# Helices against an acidic groove: a minibinder for a DUF6547 protein

The target is a DUF6547 family protein from Clostridium; the sequence shown may be one domain of it.

Target sequence: MEKGLLYYKEFIDKLVDMSKSCTDANNIKNGSYPKVAVYQNMNAILEKLSQEERQVLSDSIQSCYSSAVFDVLSYLEWLSCCRNMQISIDGEILSSSTFEGFSDDFIGRSNDWEWPK

The starting design is a minibinder of 63 residues.

Starting sequence: SEAKRRAWAAFRAIRKALRAGEGLEIVRESLEYLEANDAFLYGWAVHVIQREPERYRQYLDLI

Modelled complex:
Amino acid sequence: MEKGLLYYKEFIDKLVDMSKSCTDANNIKNGSYPKVAVYQNMNAILEKLSQEERQVLSDSIQSCYSSAVFDVLSYLEWLSCCRNMQISIDGEILSSSTFEGFSDDFIGRSNDWEWPK
Amino acid sequence: SEAKRRAWAAFRAIRKALRAGEGLEIVRESLEYLEANDAFLYGWAVHVIQREPERYRQYLDLI
């Protein structure tokens, strides 16, 4: 496998992993942020919510987090397509031309779609 | 699985049609399939459409 193709797959897969690791969603689901002053008001709010209500809010925050990654990738996709932007890692240009594009590859990998081949 | 492959194909059909500004019936049928069969991909398809409502005006009645 060419390095540019390998690095592209790793790039997308890392972003998928990052998108699923939303700390705020986990804190809300689990009922608290760290017990420090900056989170005092949020923790007071979470204390008043049921576990069911925290789960609903957590899911919404997780969705928002994943959508932000998608939106950034959509912009990078446009730059790559229409402004000839290239991303390189260790001198190897990421090669995505055989796949669905940054944003759709992100969605597919987020839903356990297997890389072709 | 076959079910996942069909859902992915429906999602890609939606994305292709949206990018081309065509295929209203293809988008309708594919959204109906996703709503019934893949909540994850359905949610993403709805998100894509509602994020750019003026660009995707012709599809808004489908979501």

Two of the binder's helices, the first and third, faced the target. On helix 1, Lys4, Arg12, Arg15 and Arg19 formed salt bridges with the target's Asp112, Glu100, Asp104 and Glu77, with Arg19 reaching both of the last two. Between them, Trp8 lay against the target's Gly108 and Trp113, and Phe11 against Ile107. On helix 3, Phe40 met Ser110 and Asn111, Trp44 covered a patch around Phe70 and Ile107, Val48 touched Phe70, and Arg51 paired with Asp71.

Every structure and every verdict here was computed; no experiment stands behind any of them. Each round's edits were made on the incumbent, the best design so far.

## 1. Trp44→Phe and His47→Arg

Both edits fell on helix 3. Trp44 touched the target's Ser66, Ser67, Phe70, Phe106 and Ile107; His47 made only light contact with Ser67, Phe70 and Asp71. Predicted binding was essentially unchanged, so the incumbent stayed. Phe44 kept all its predecessor's contacts except Phe106, while Arg47 gained a hydrogen bond to Ser63 and lay against Ser67. The smaller ring probably gave up some surface that the arginine's new contacts offset.

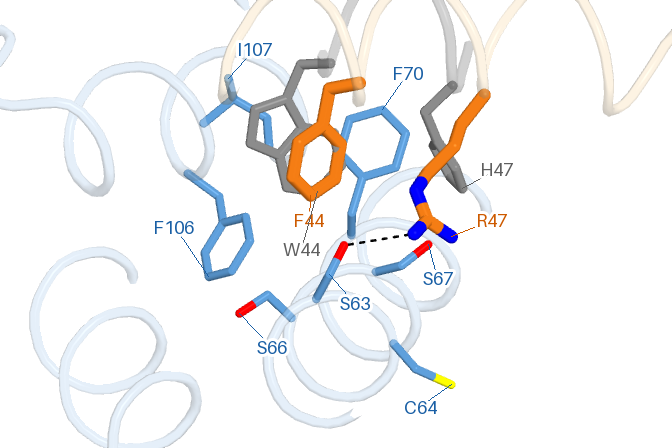
Close-up of Trp44→Phe and His47→Arg, with old side chains in gray, new ones in orange and target residues Ser63, Cys64, Ser66, Ser67, Phe70, Phe106 and Ile107 in blue. In every panel, a dashed line is a polar contact in that particular model; only those that persist from model to model count as bonds in the text.

## 2. Lys4→Tyr, Phe40→Asp, Leu41→Ile and Trp44→Met

Lys4 held a salt bridge with the target's Asp112. Phe40 sat on Ser110 and Asn111, Leu41 lightly met Ile107 and Asn111, and Trp44 covered its usual patch. With all four edits, predicted binding was weaker, and the incumbent was kept. The variant could not be placed reliably, so its contacts cannot be read. One likely cost was the lysine's charge, which tyrosine cannot supply opposite Asp112, but the four edits were not separated.

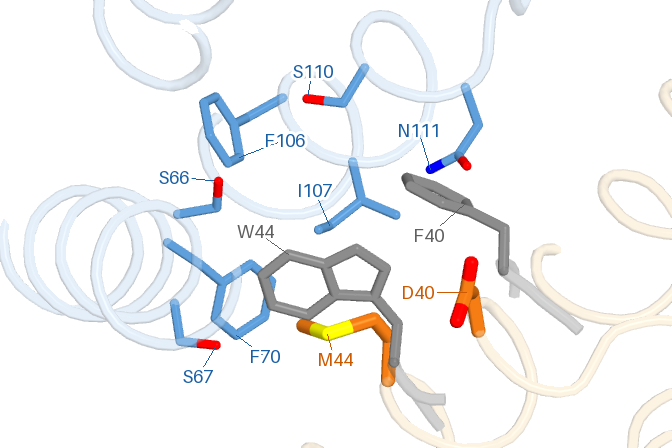
Close-up of Trp44→Met and Phe40→Asp, with target residues Ser66, Ser67, Phe70, Phe106, Ile107, Ser110 and Asn111.

## 3. Trp8→Asn and Trp44→Phe

Trp8, on helix 1, rested on the target's Gly108 and Trp113; Trp44 again covered the Phe70 and Ile107 patch. The modelled interaction got stronger, and both edits were carried forward. Asn8 formed hydrogen bonds with the side chain and backbone of Asn111, and Phe44 again lost only Phe106. Elsewhere, Arg12 now touched Trp113 and His47 bonded to Asp71. A polar side chain probably suits Asn111 better than a large indole, though the pair was not tested apart.

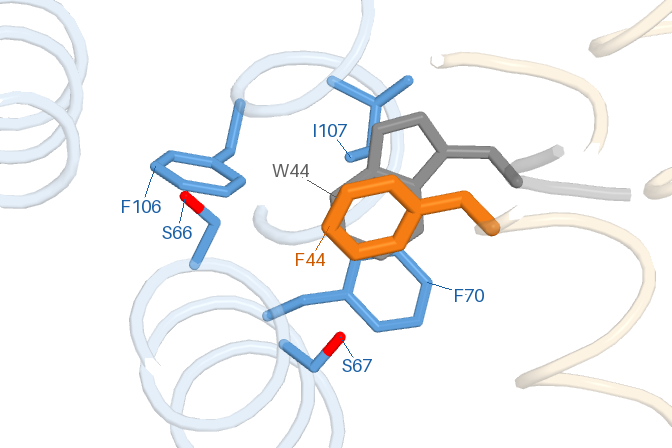
Close-up of Trp44→Phe, with target residues Ser66, Ser67, Phe70, Phe106 and Ile107.

## 4. Arg15→Leu, Lys16→Arg, Phe40→Ser and His47→Arg

Arg15 bridged to the target's Asp104 and hydrogen-bonded to Ser103, whereas Lys16 had no steady contact. Phe40 lay on Ser110 and Asn111; His47 touched Ser67 and Phe70 and bonded to Asp71. Together the edits were expected to reduce affinity greatly, so none was adopted. No dependable pose emerged. Leucine cannot replace the arginine's charge beside Asp104, a plausible part of the loss, but the blame cannot be divided among the edits.

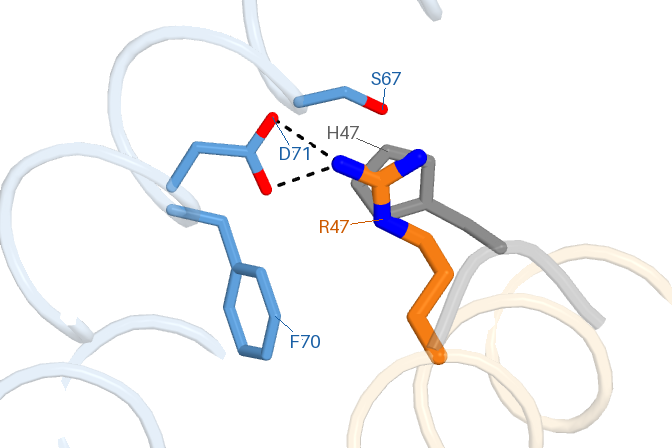
Close-up of His47→Arg, with target residues Ser67, Phe70 and Asp71.

## 5. Phe11→Val and Arg19→Tyr

These edits sat two turns apart on helix 1. Phe11 lay against the target's Ile107, and Arg19 formed salt bridges with Glu77 and Asp104. The predicted effect was negative, and the incumbent stood. The variant's placement was too uncertain to show new contacts. Tyrosine's lack of positive charge between two acidic residues probably hurt, and valine offers less surface than phenylalanine; which mattered more is unknown.

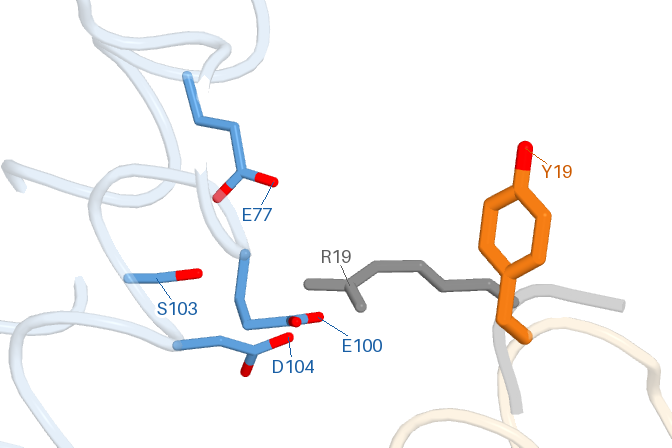
Close-up of Arg19→Tyr, with target residues Glu77, Glu100, Ser103 and Asp104.

## 6. Phe11→Tyr and Arg12→His

Phe11 touched the target's Ile107, while Arg12 lay along Glu100 and Trp113. Swapping both left predicted affinity about level, so neither edit was kept. Tyr11 stayed on Ile107 and added a hydrogen bond to Asp104; His12 held the same two neighbors as the arginine. Elsewhere, Arg19 bonded to the backbone of Glu100, but Lys4 lost its salt bridge with Asp112 and Asn8 its bond to the Asn111 side chain. The gains and losses probably balanced.

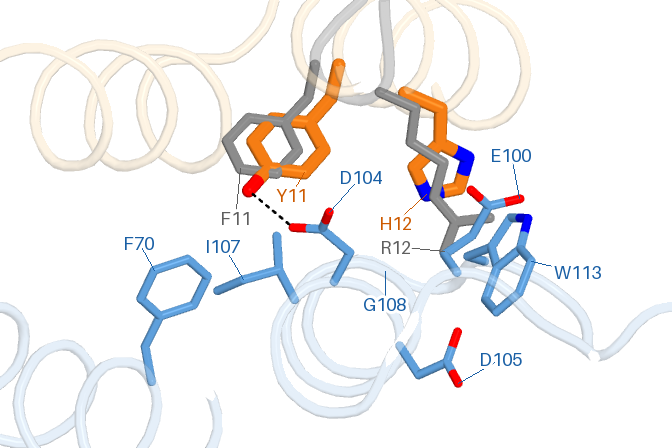
Close-up of Arg12→His and Phe11→Tyr, with target residues Phe70, Glu100, Asp104, Asp105, Ile107, Gly108 and Trp113.

## 7. Phe11→Tyr, Arg12→His, Lys16→Arg and His47→Arg

The previous pair returned with two more edits. Of the old residues, Phe11 touched the target's Ile107, Arg12 touched Glu100 and Trp113, Lys16 had no steady contact, and His47 met Ser67, Phe70 and Asp71. This combination was expected to enhance affinity by a large margin, and all four edits joined the incumbent. Tyr11 again bonded to Asp104, and His12 now bonded to that residue's backbone. Arg16 formed a salt bridge with Glu100, and Arg47 hydrogen-bonded to Ser63 and Ser67. Set against round 6, the gain came with the two arginines together, probably helped by Arg16's charge meeting Glu100.

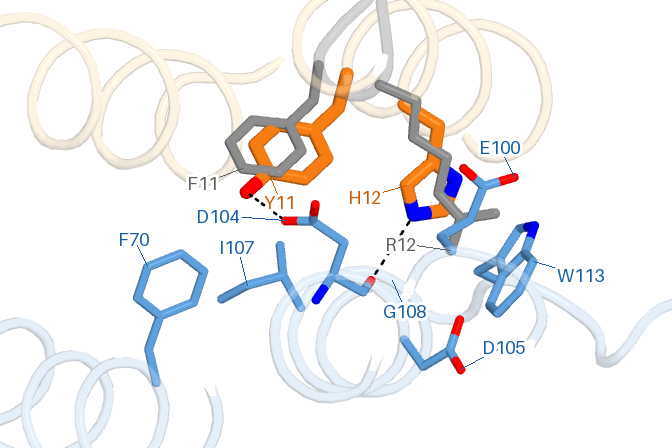
Close-up of Arg12→His and Phe11→Tyr in the four-edit variant, with target residues Phe70, Glu100, Asp104, Asp105, Ile107, Gly108 and Trp113.

## 8. Arg19→Asn, Leu41→Phe, Arg47→Leu and Val48→Ala

Arg19 bridged to the target's Glu100 and Asp104. Leu41 touched Asn111, Arg47 bonded to Ser63 and Ser67, and Val48 met Phe70. With these four edits the modelled interaction became far weaker, and the incumbent was retained. No trustworthy pose was found. Losing Arg19's charge beside two acids is a likely contributor, though not an isolated one.

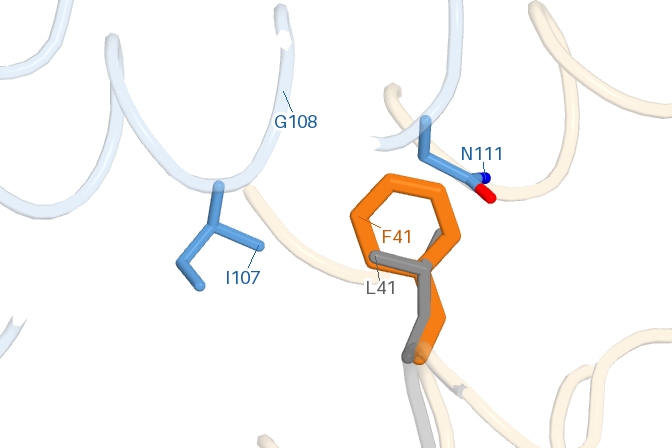
Close-up of Leu41→Phe, the variant laid onto the earlier design's pose, with target residues Ile107, Gly108 and Asn111.

## 9. Asp38→Ser and Gln50→Asn

Asp38, in the loop before helix 3, hydrogen-bonded to the target's Asn111; Gln50, on that helix, had no steady contact. Predicted binding was stronger, and both edits were carried forward. Neither new residue held a lasting contact. Lys4 now lay against Asp112 as well as bridging to it, while Arg47 lost its hydrogen bond to Ser63. These contacts do not explain the gain.

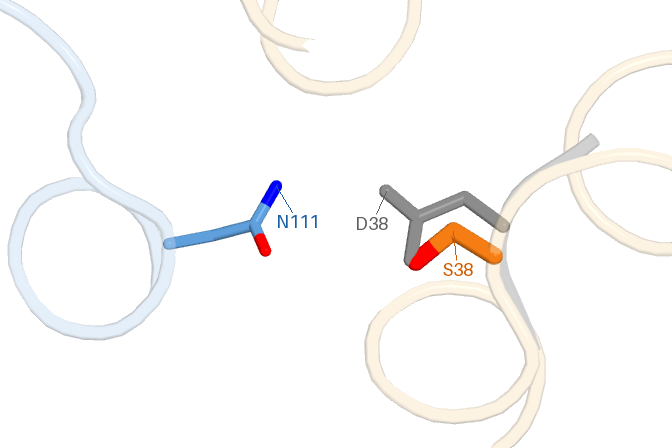
Close-up of Asp38→Ser, with target residue Asn111.

## 10. Asn8→Met and Phe40→Met

Asn8 bonded to the side chain and backbone of the target's Asn111 and touched Trp113. Phe40 spanned Ile107, Ser110 and Asn111. For the double methionine variant, predicted affinity fell sharply, and the incumbent stayed. Met8 lay on Ile107, Gly108 and Asn111, but Met40 kept only a light touch on Asn111. Methionine's side chain cannot replace asparagine's hydrogen bonds, which probably contributed, though Phe40's lost contacts may matter equally.

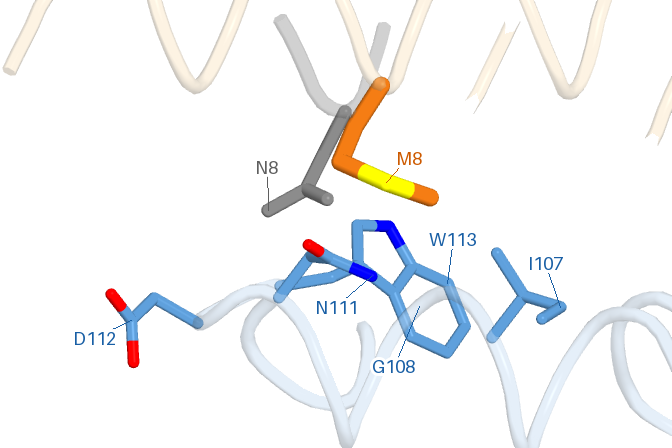
Close-up of Asn8→Met, with target residues Ile107, Gly108, Asn111, Asp112 and Trp113.

## 11. Asn8→Glu and Tyr11→Val

Asn8 held the same bonds to the target's Asn111, and Tyr11 combined a hydrogen bond to Asp104 with contact on Ile107. The pair of edits had a strongly negative predicted effect and was dropped. Its pose was unreliable. Valine has no hydroxyl for Asp104 and no aromatic ring for Ile107, a probable weakness, but the share due to Glu8 is unknown.

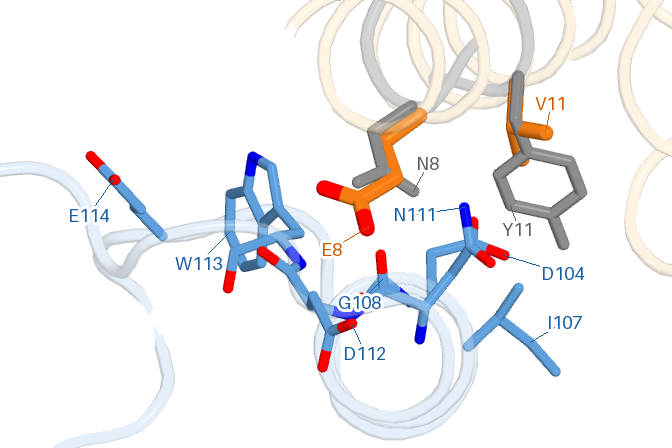
Close-up of Asn8→Glu and Tyr11→Val, the variant laid onto the earlier design's pose, with target residues Asp104, Ile107, Gly108, Asn111, Asp112, Trp113 and Glu114.

## 12. Phe44→Ser and Arg47→Ser

Phe44 covered the target's Ser66, Ser67, Phe70 and Ile107, with Arg47 beside it on Ser67. Two serines in their place were expected to reduce affinity severely, so the incumbent held. No firm contacts could be assigned. Serine is probably too small and polar to replace phenylalanine against Phe70 and Ile107, although Arg47 was lost at the same time.

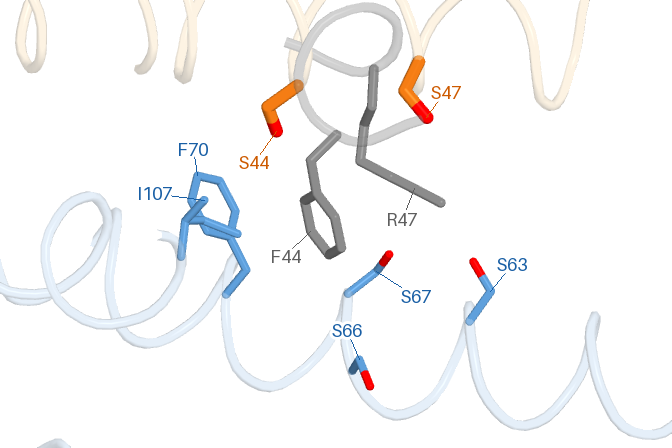
Close-up of Phe44→Ser and Arg47→Ser, with target residues Ser63, Ser66, Ser67, Phe70 and Ile107.

## 13. His12→Arg, Arg16→Lys, Ala39→Ser and Phe44→Trp

Three of these edits restored starting residues. His12 touched the target's Glu100 and Trp113 and bonded to the backbone of Asp104; Arg16 bridged to Glu100; Ala39 had no steady contact; Phe44 covered its patch. Modelled binding weakened greatly, and nothing was carried forward. Arg12 gained a salt bridge with Glu100 and Trp44 regained Phe106, but Lys16 made no steady contact and Phe40 left Ile107. The loss of Arg16's salt bridge may have weighed more than the gains.

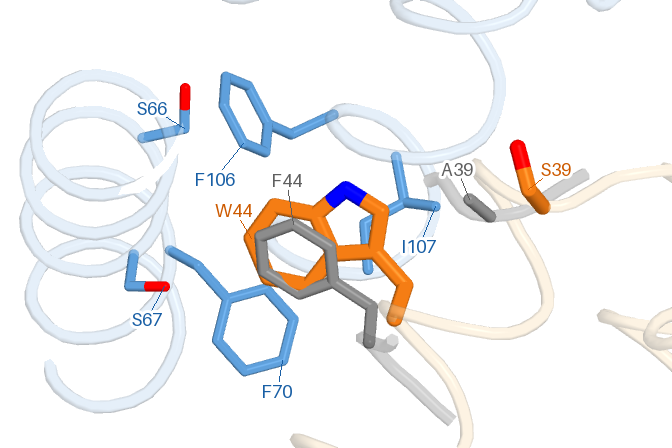
Close-up of Phe44→Trp and Ala39→Ser, with target residues Ser66, Ser67, Phe70, Phe106 and Ile107.

## 14. Phe44→Thr and Arg47→Glu

The old residues were again Phe44, on the target's Ser66, Ser67, Phe70 and Ile107, and Arg47, on Ser67. The predicted effect was strongly negative, leaving the incumbent in place. The new side chains had no dependable placement. Threonine lacks phenylalanine's broad aromatic surface, a likely cause, while the reversed charge at position 47 may also have counted.

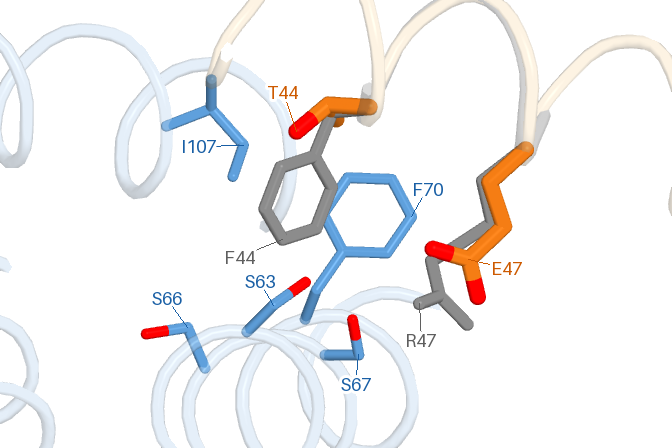
Close-up of Phe44→Thr and Arg47→Glu, the variant laid onto the earlier design's pose, with target residues Ser63, Ser66, Ser67, Phe70 and Ile107.

## 15. Asn8→Gln and Arg51→Lys

Both edits were conservative. Asn8 bonded to the side chain and backbone of the target's Asn111 and touched Trp113; Arg51 bridged to Asp71. Even so, predicted binding was weaker, and the incumbent remained. Gln8 kept Trp113 and the bond to the Asn111 side chain but lost the one to its backbone. Lys51 preserved the salt bridge, and Arg19 gained one with Glu77. The missing backbone bond is the likeliest reason visible in the contacts.

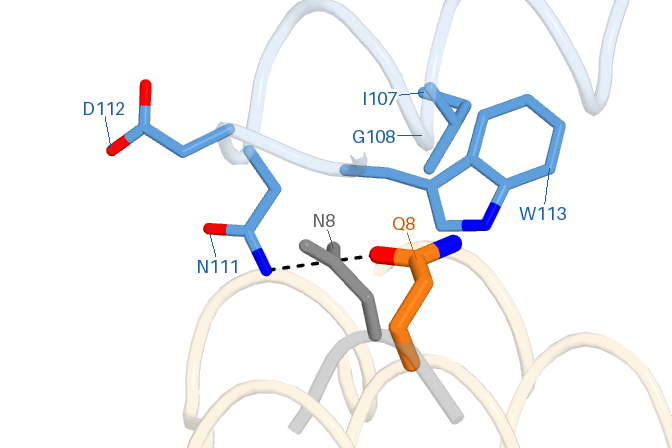
Close-up of Asn8→Gln, with target residues Ile107, Gly108, Asn111, Asp112 and Trp113.

## 16. Asn8→Arg, His12→Tyr, Arg15→Tyr and Arg19→Lys

All four edits lay on helix 1. Asn8 bonded to the target's Asn111, His12 touched Glu100 and Trp113 and bonded to the backbone of Asp104, Arg15 bridged to Asp104, and Arg19 bridged to Glu100 and Asp104. Predicted affinity dropped by a wide margin, and the incumbent was unchanged. The pose was not reliable enough to read. Tyrosine at position 15 brings no positive charge to Asp104, a probable cost within an unseparated group.

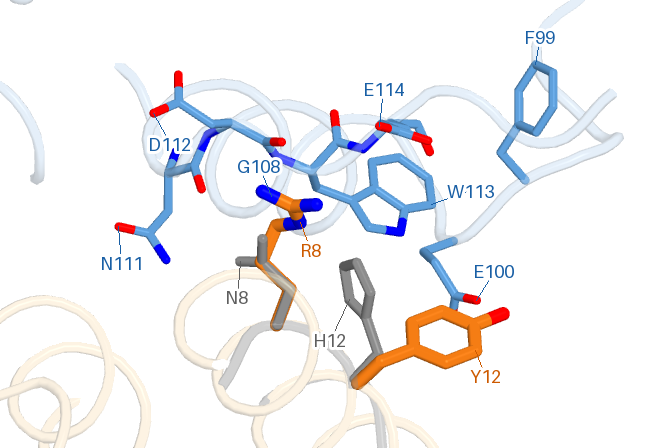
Close-up of Asn8→Arg and His12→Tyr, the variant laid onto the earlier design's pose, with target residues Phe99, Glu100, Gly108, Asn111, Asp112, Trp113 and Glu114.

## The final design

The best design overall was the incumbent from round 9, with predicted binding far stronger than at the start. It carries Trp8→Asn, Phe11→Tyr, Arg12→His, Lys16→Arg, Asp38→Ser, Trp44→Phe, His47→Arg and Gln50→Asn.

Final sequence: SEAKRRANAAYHAIRRALRAGEGLEIVRESLEYLEANSAFLYGFAVRVINREPERYRQYLDLI

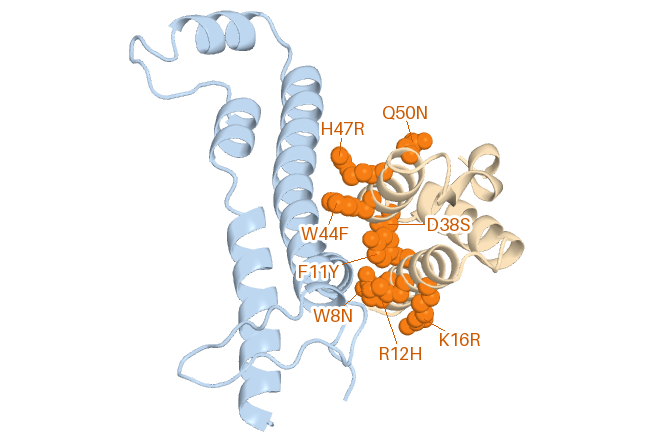
The whole final complex, with the target in pale blue, the binder in pale orange and the side chains that differ from the start as orange spheres.

## What this target wants from a binder

The predictions favor a helix with positive charge facing the target's acidic residues. Arg15 and Arg19 serve Asp104 and Glu100, Arg16 adds to Glu100, and Lys4 meets Asp112. Every replacement tried at positions 4, 15 and 19 came in a weaker variant, always with other edits. On helix 3, Arg51 pairs with Asp71; lysine kept that bridge, but in a variant predicted to be weaker.

Position 8 favors a compact polar side chain that can bond to both the side chain and backbone of Asn111. Methionine, glutamate, glutamine and arginine all appeared in weaker variants. Position 11 favors an aromatic ring over Ile107, and tyrosine adds a bond to Asp104; valine did poorly in both of its combinations. Histidine at position 12 fits beside Glu100 and Trp113, though its own share of the gain is unproven.

On helix 3, phenylalanine suits positions 40 and 44, where small or polar replacements accompanied losses. Arginine at position 47 looks useful, but its benefit appeared only in company.

The predictions advise against removing positive charge near the acids, shrinking the aromatic contacts, or judging a variant by its number of contacts alone. Since most edits came in groups, single changes at positions 8, 16, 44 and 47 would be the most informative next tests.